Scientist: The target is a bacterial DUF4864 domain-containing protein: MPTSSDSLPAPSPDWSPEDVVRLQVDALGDNDAPHADAGIEAAFRFASPANKRATGPLERFRLLFETEAYGPMLDHDGARYSAVQQTDTQARMGVMLSTESGSVGYVFRLSKQTQAPYQDCWMTDGVRRVPVSSISA

The starting minibinder is: NKIEILKIEENAELKIFIKDGEVVRLEYYEDDKPIATFKKGDSVSDLTRKYSFKGMDKGDLLFALSFYENYVKR

Computed backbone of the complex, before any changes:
């Protein structure tokens, strides 16, 4: 039987930086499918080796999502994306999430890996929350 | 109607103007000064050329333009 982790997206040279961001955000939006914290696990899989060293292991990475900064990504109500801004090796992409408490913004930074085991894979170097406010008429 | 204001960096803000559920204009600011306006119907290539020629090679300006590229109906 394949484990539930076999159904999760994983780094591949075939994913564009846009694909990497969308896959993570979608997974976090349905965080407990197919298993508890599967979305967080998917996001960690796409974390670059440098990011994993700073934020890992997975047990520690999970704690980020208990904070105000990253908690809103879990089980969000939908996402809108910027186009990707990229060079051959670096990428940035903006994400606006709909949540019960309003819009929340994030900026993903990614790099294309140059060494095994992730050569030519785009992976997440960091995610920064962007303050968002709204003025209604 | 509403205006969503994103602080994409400490000194850079993007205002997204929404009318009847549709994004009609974005305004980009640095240090509270208006730098660029992107309105519905503008060509992305024309905007890139216009603002690149002002000597403003700003990653944040290009990043702001990326929101216009995907948020404004074409």

Colleague: All structures and effects on binding here are computed predictions, not measurements.

Scientist: If we introduce Phe67 to Ser and Tyr71 to Val in the binder's second helix, should we expect an improvement?

Colleague: No, expect a decline. Phe67 rests against the target's Ser82 and Gly94, and Tyr71 against its Arg80. The variant has no reliable docked position, perhaps because smaller side chains leave that surface uncovered.

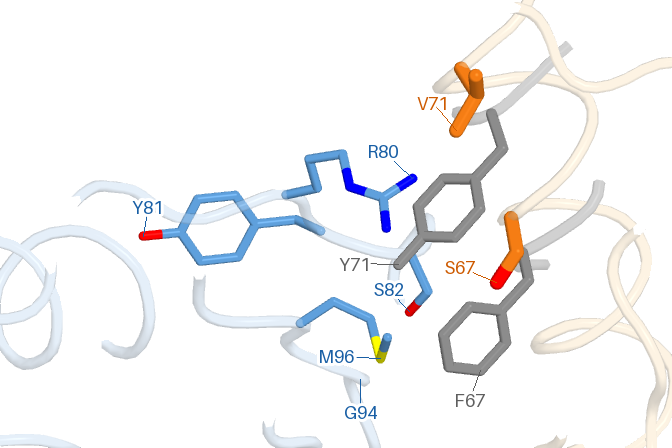
Phe67 to Ser and Tyr71 to Val, overlaid on the earlier pose near target Arg80, Ser82 and Gly94, with old side chains gray, new ones orange and target residues blue. Throughout, dashed lines are the polar contacts of just the one model drawn; the discussion ignores those that don't recur across predictions.

Scientist: Briefly: Ile5 to Leu in the first strand, Glu69 to Trp in the second helix, and binding?

Colleague: Predicted to impair it. Ile5 pairs its backbone with target Ser133 and leans on target Ile135, while Glu69 only grazes target Ala83. Leucine may suit a strand less than beta-branched isoleucine, but the variant's placement is too uncertain to tell.

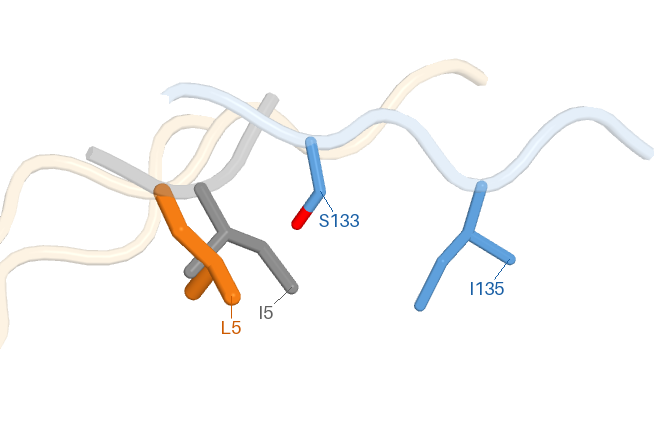
Ile5 to Leu, overlaid on the earlier pose beside target Ser133 and Ile135.

Scientist: Does a variant with Phe63 to Gln and Phe67 to Ser hold the target more tightly?

Colleague: Seemingly not; its predicted grip loosens. Phe63, also on the second helix, covers target Arg92, Met93, Gly94 and Val107. Making both aromatics polar probably sacrifices burial, and no dependable complex emerges.

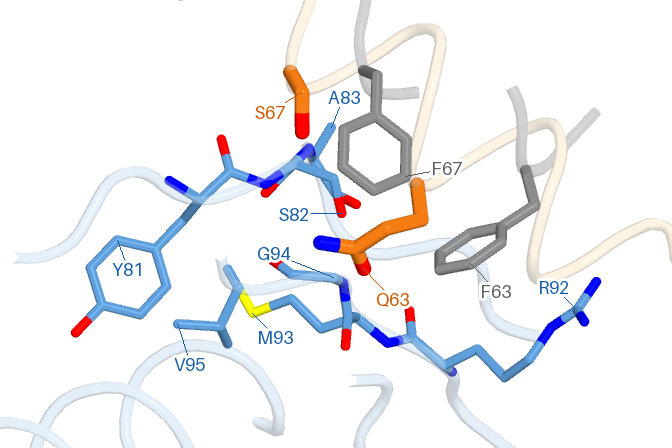
Phe63 to Gln and Phe67 to Ser, overlaid on the earlier pose near target Ser82, Arg92 and Gly94.

Scientist: If we make Leu6 to Phe and Phe63 to Leu, would binding suffer?

Colleague: Yes, it is predicted to suffer. Leu6, on the first strand, nestles against target Met96. Both positions stay hydrophobic, yet the docking becomes uncertain, suggesting that shape matters at one or both.

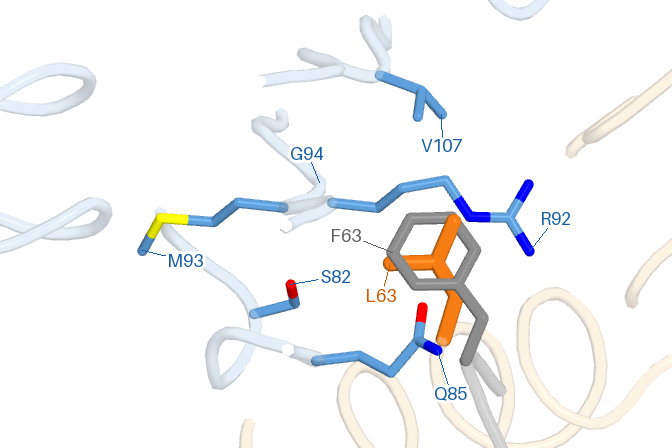
Phe63 to Leu beside target Arg92, Met93, Gly94 and Val107.

Scientist: Should we expect improvement from Lys2 to Tyr and Leu6 to Val, both in the first strand?

Colleague: No, expect a decline. Lys2 only brushes target Ile135 and Ser136. Valine might be too short to reach target Met96, though the candidate has no trustworthy pose to confirm that.

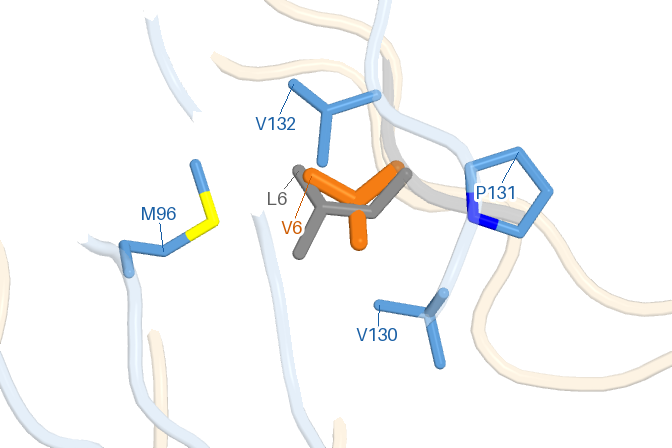
Leu6 to Val near target Met96 and Val132.

Scientist: What about Asp60 to Asn with Phe63 to Gln, along the second helix?

Colleague: Binding is predicted to weaken. Asp60 forms a salt bridge with target Arg92, which Phe63 also touches. Neutral amides offer neither the charge nor the ring, plausibly explaining why this candidate finds no clear seat.

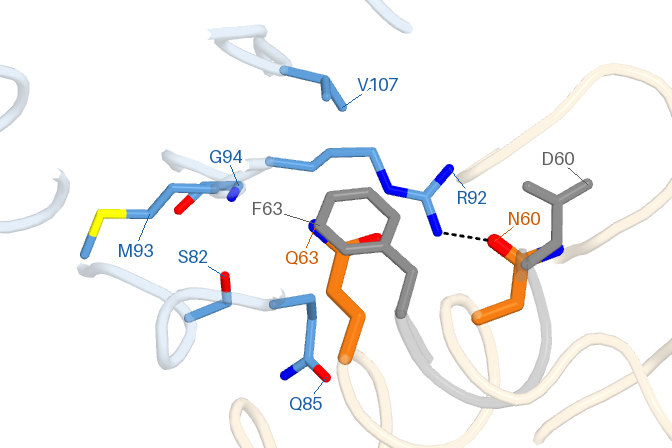
Asp60 to Asn and Phe63 to Gln around target Arg92 and Val107.

Scientist: Do Ser52 to Phe, in a loop, and Glu69 to Leu tighten the hold?

Colleague: Seemingly not; the modelled grip loosens. Ser52 has no persistent target contact and Glu69 is peripheral, so the contacts don't explain why the docking becomes unreliable.

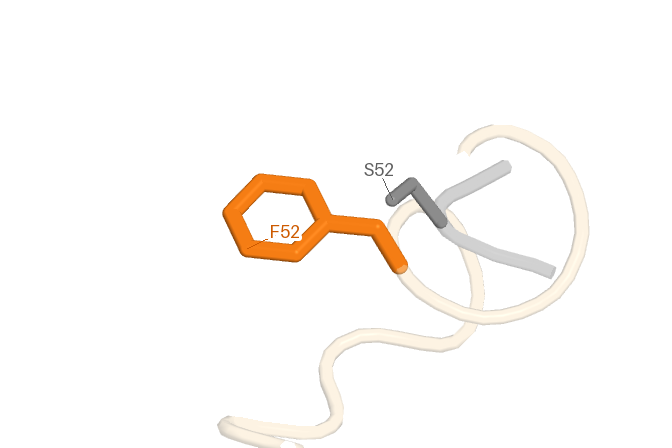
Ser52 to Phe, overlaid on the earlier pose, with no target residue close enough to draw.

Scientist: Would binding suffer with Ile5 to Glu and, in the second helix, Ser66 to Lys?

Colleague: Yes, by prediction. Glutamate would put a charge against the target's hydrophobic Ile135. Little Ser66 sits snugly on target Ala83 and hydrogen bonds to its backbone, where lysine may not fit. Either could explain the lack of a settled pose.

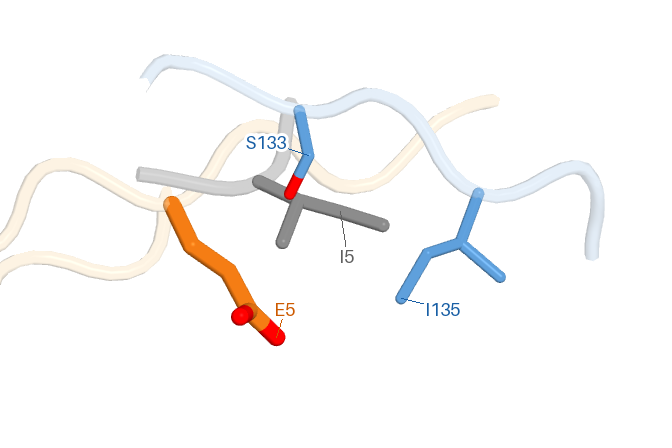
Ile5 to Glu beside target Ser133 and Ile135.

Scientist: If we introduce Lys7 to Gly and Glu9 to Gln in the first strand, should the binder improve?

Colleague: No, expect a decline. Lys7 lies against target Pro131 and bonds to its backbone, while Glu9 forms a salt bridge with target Arg128. Glycine may loosen the strand, and glutamine lacks the charge. The variant cannot be placed with confidence.

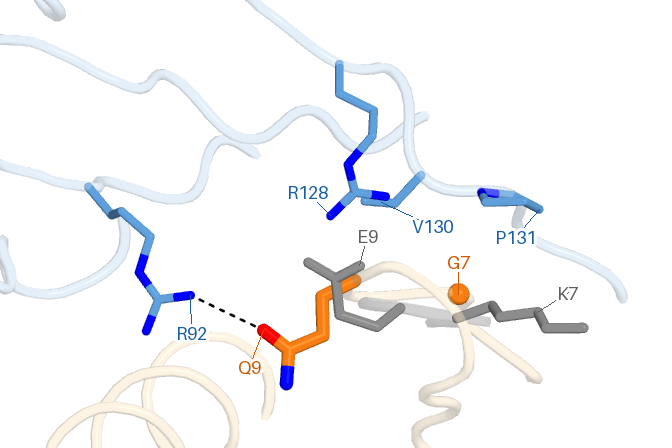
Lys7 to Gly and Glu9 to Gln near target Arg128 and Pro131.

Scientist: Briefly: Gly59 to Arg and Asn70 to Gly, both in the second helix, and binding?

Colleague: Predicted to improve it greatly, so this becomes the incumbent. Arg59 keeps the backbone hydrogen bond to target Gln85, but loses the one to target Arg92 and brings like charges close. Gly70 gives up asparagine's bond to the backbone of target Tyr81 and only skims the surface, while binder Phe63 leaves target Gly94. These contacts don't explain the gain, and neither replacement can take sole credit.

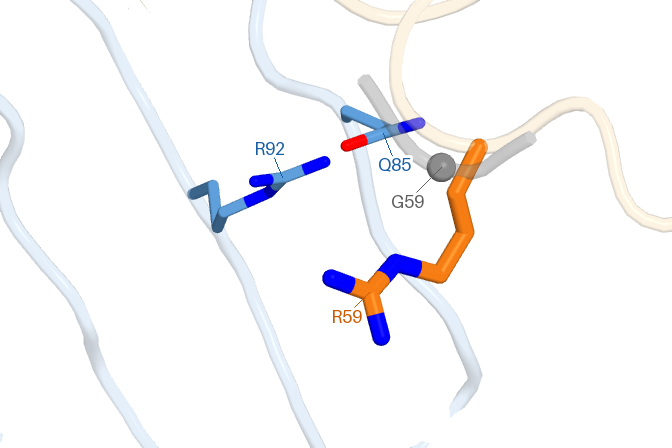
Gly59 to Arg beside target Gln85 and Arg92.

Scientist: Does adding Lys7 to Val and Tyr71 to Phe tighten the grip?

Colleague: Seemingly not; it is predicted to loosen relative to the incumbent. Val7 preserves the contacts with target Pro131, but Phe71 loses tyrosine's hold on target Arg80 and Tyr81. Binder Phe67 gains contacts, including target Met96, while binder Ser66 loses its backbone pairing with target Ala83, suggesting that the helix shifts.

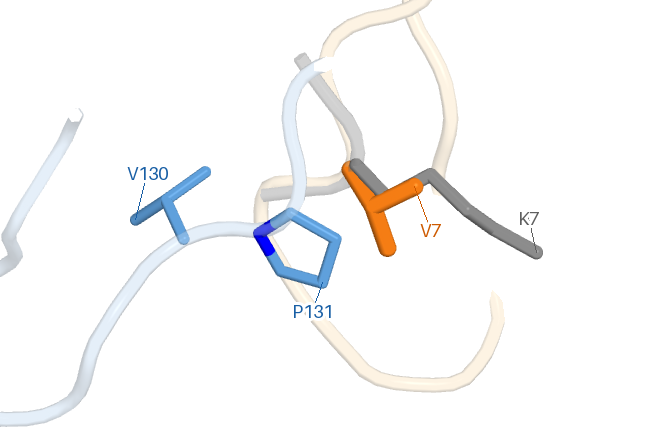
Lys7 to Val beside target Val130 and Pro131.

Scientist: If we make Arg59 to Gly and Tyr71 to Phe, would binding suffer?

Colleague: Yes, it is expected to. Gly59 regains its backbone bond to target Arg92, and binder Glu9 gains a salt bridge with target Arg109. But Phe71 again has no lasting contact, and binder Ser66 and Glu69 lose contacts with target Ala83, which may outweigh those gains.

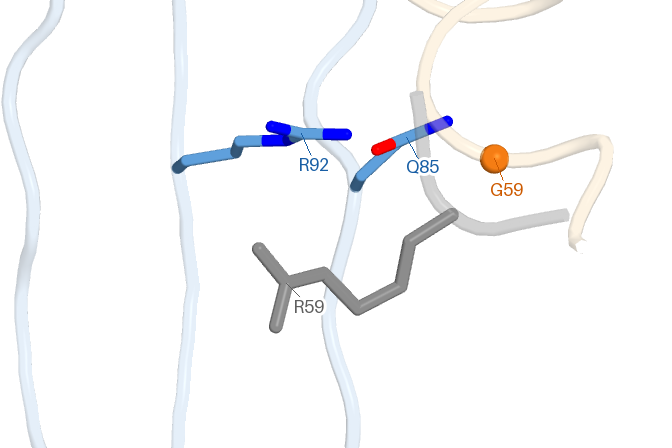
Arg59 to Gly beside target Gln85 and Arg92.

Scientist: Should we expect improvement from Arg59 to Gly with Ile8 to Val in the first strand?

Colleague: No, expect a steep decline. Val8 retains the backbone bond to target Arg128. Gly59 bonds to target Arg92 instead of Gln85, binder Phe63 also leaves that glutamine, and binder Glu9 loses a salt bridge with that arginine. Both reversions to glycine fare worse, hinting that Arg59 helps, though neither isolates it.

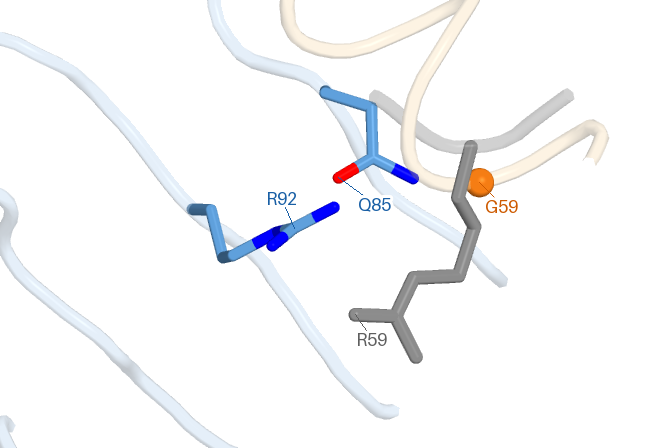
Arg59 to Gly near target Gln85 and Arg92.

Scientist: What do Thr48 to Lys, in the first helix, and Tyr71 to Phe do to binding?

Colleague: They are predicted to improve it greatly, making a new incumbent. Position 48 has no stable target contact before or after. Phe71 now keeps target Arg80 and Tyr81 and also reaches Ser82 and Met96, a methionine well suited to a nonpolar ring. Binder Glu4 gains contact with target Met96 and a hydrogen bond to target Ser134, and binder Leu6 meets target Val132. Since Phe71 appeared in weaker candidates, its value seems to depend on context; Lys48 may act indirectly.

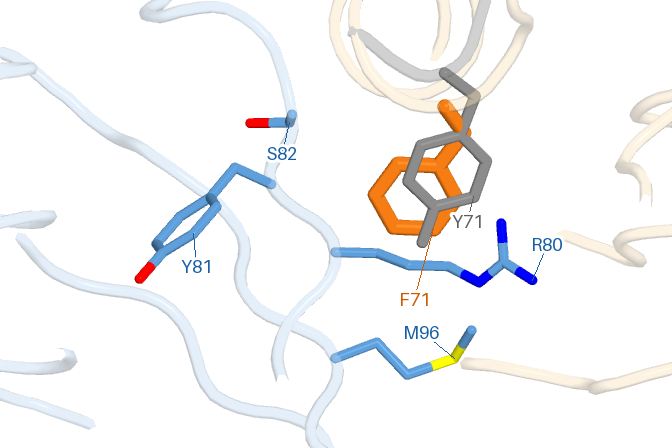
Tyr71 to Phe among target Arg80, Tyr81, Ser82 and Met96.

Scientist: Does a variant with Lys7 to Trp and Phe63 to Glu hold on more tightly?

Colleague: Seemingly not; its predicted grip loosens sharply, with no dependable docking. Glutamate puts a charge where Phe63 covers target Gln85, Arg92, Met93 and Val107, probably a costly place to bury one. Tryptophan might also crowd target Pro131.

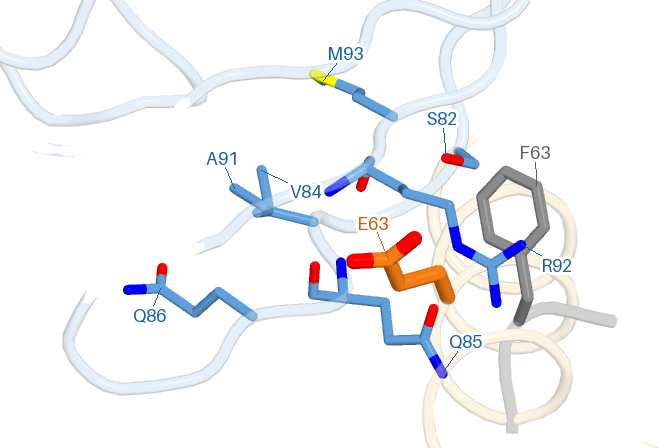
Phe63 to Glu, overlaid on the earlier pose near target Gln85, Arg92 and Met93.

Scientist: Would binding suffer with Lys7 to Phe and Arg59 to Leu?

Colleague: Yes, heavily, according to the prediction. In the incumbent, Lys7 lies on target Pro131, and Arg59's backbone bonds to target Gln85 and Arg92. Hydrophobic side chains could in principle keep those contacts, so the loss of a clear pose remains unexplained.

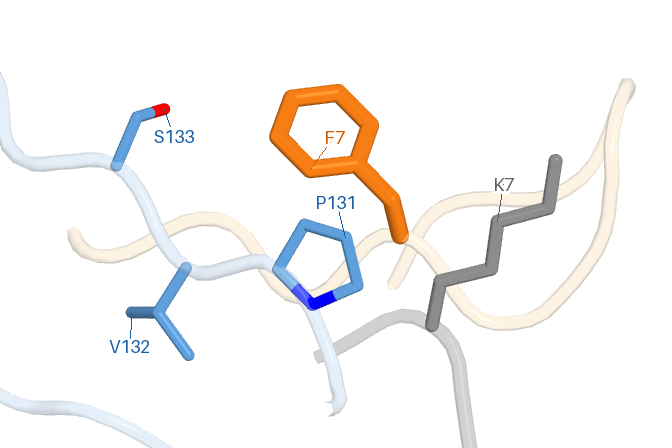
Lys7 to Phe near target Pro131, Val132 and Ser133.

Scientist: If we introduce Lys2 to Val and Leu6 to Ile, should we expect improvement?

Colleague: No, expect a large decline. Val2 stays marginal, and Ile6 still touches target Met96 and Val132. However, binder Glu4 loses target Met96 and its hydrogen bonds to target Ser103 and Ser134. The strand may sit differently, and new contacts from binder Phe67 apparently don't compensate.

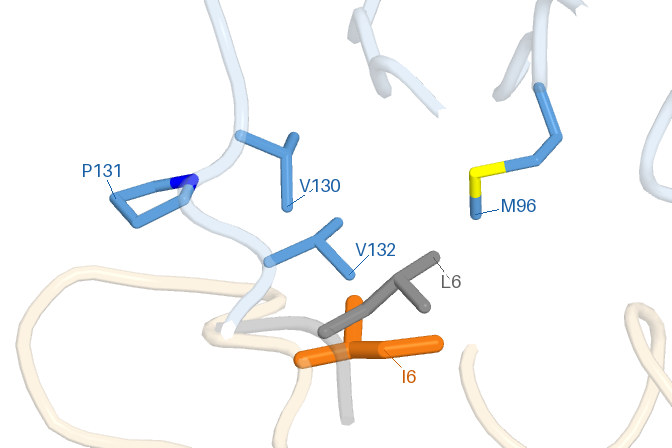
Leu6 to Ile beside target Met96 and Val132.

Scientist: Briefly: Leu6 to Phe, Glu69 to Asp, and binding?

Colleague: Predicted to impair it badly. Phe6 adds target Val130 to leucine's contacts, and binder Phe67 reaches target Tyr81 and Val95. But the shorter Asp69 scarcely reaches target Ala83, where Glu69 rested, and binder Glu4 loses the same contacts again. Extra hydrophobic contact may not repay those losses.

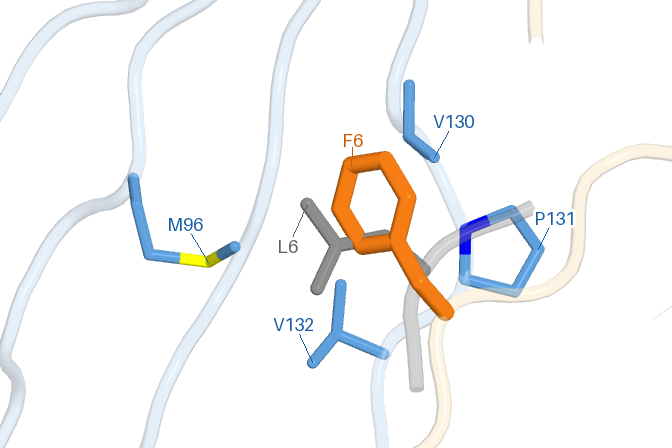
Leu6 to Phe among target Met96, Val130 and Val132.

Scientist: Which design comes out best overall?

Colleague: The incumbent carrying Thr48 to Lys, Gly59 to Arg, Asn70 to Gly and Tyr71 to Phe. It is predicted to bind far better than the start, with a confidently modelled interface.

Its sequence is: NKIEILKIEENAELKIFIKDGEVVRLEYYEDDKPIATFKKGDSVSDLKRKYSFKGMDKRDLLFALSFYEGFVKR

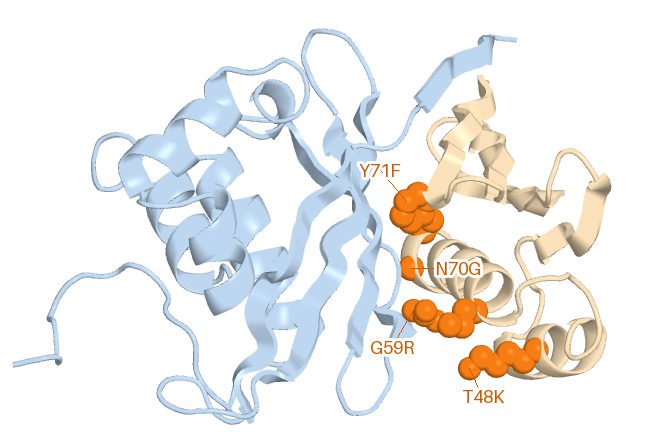
The final complex, with the target pale blue, the binder pale orange and side chains differing from the start as orange spheres.

Scientist: So what does this target want from a binder?

Colleague: The predictions favor a strand and a helix working together. The binder's backbone at positions 1, 3, 5 and 7 pairs with the target's stretch from Pro131 to Ala137. Hydrophobic Ile5 covers target Ile135, Leu6 fits target Met96 and Val132, and Glu4 bonds to target Ser103 and Ser134. Acidic Glu9 meets target Arg92 and Arg128, with binder Asp60 sharing the former.

On the helix, they favor aromatic rings: Phe63 over target Met93 and Val107, Phe67 over target Ser82 and Gly94, and Phe71 by target Tyr81 and Met96. Small Ser66 suits target Ala83. Arg59 with Gly70, and Lys48 with Phe71, are best kept as pairs, since their separate effects are unknown.

Although the replacements always came in pairs, the predictions argue against polar side chains at binder positions 63 and 67, neutralizing Glu9 or Asp60, reshaping Leu6, and replacing Lys7 or Glu69. Even conservative replacements can accompany lost contacts elsewhere along the interface.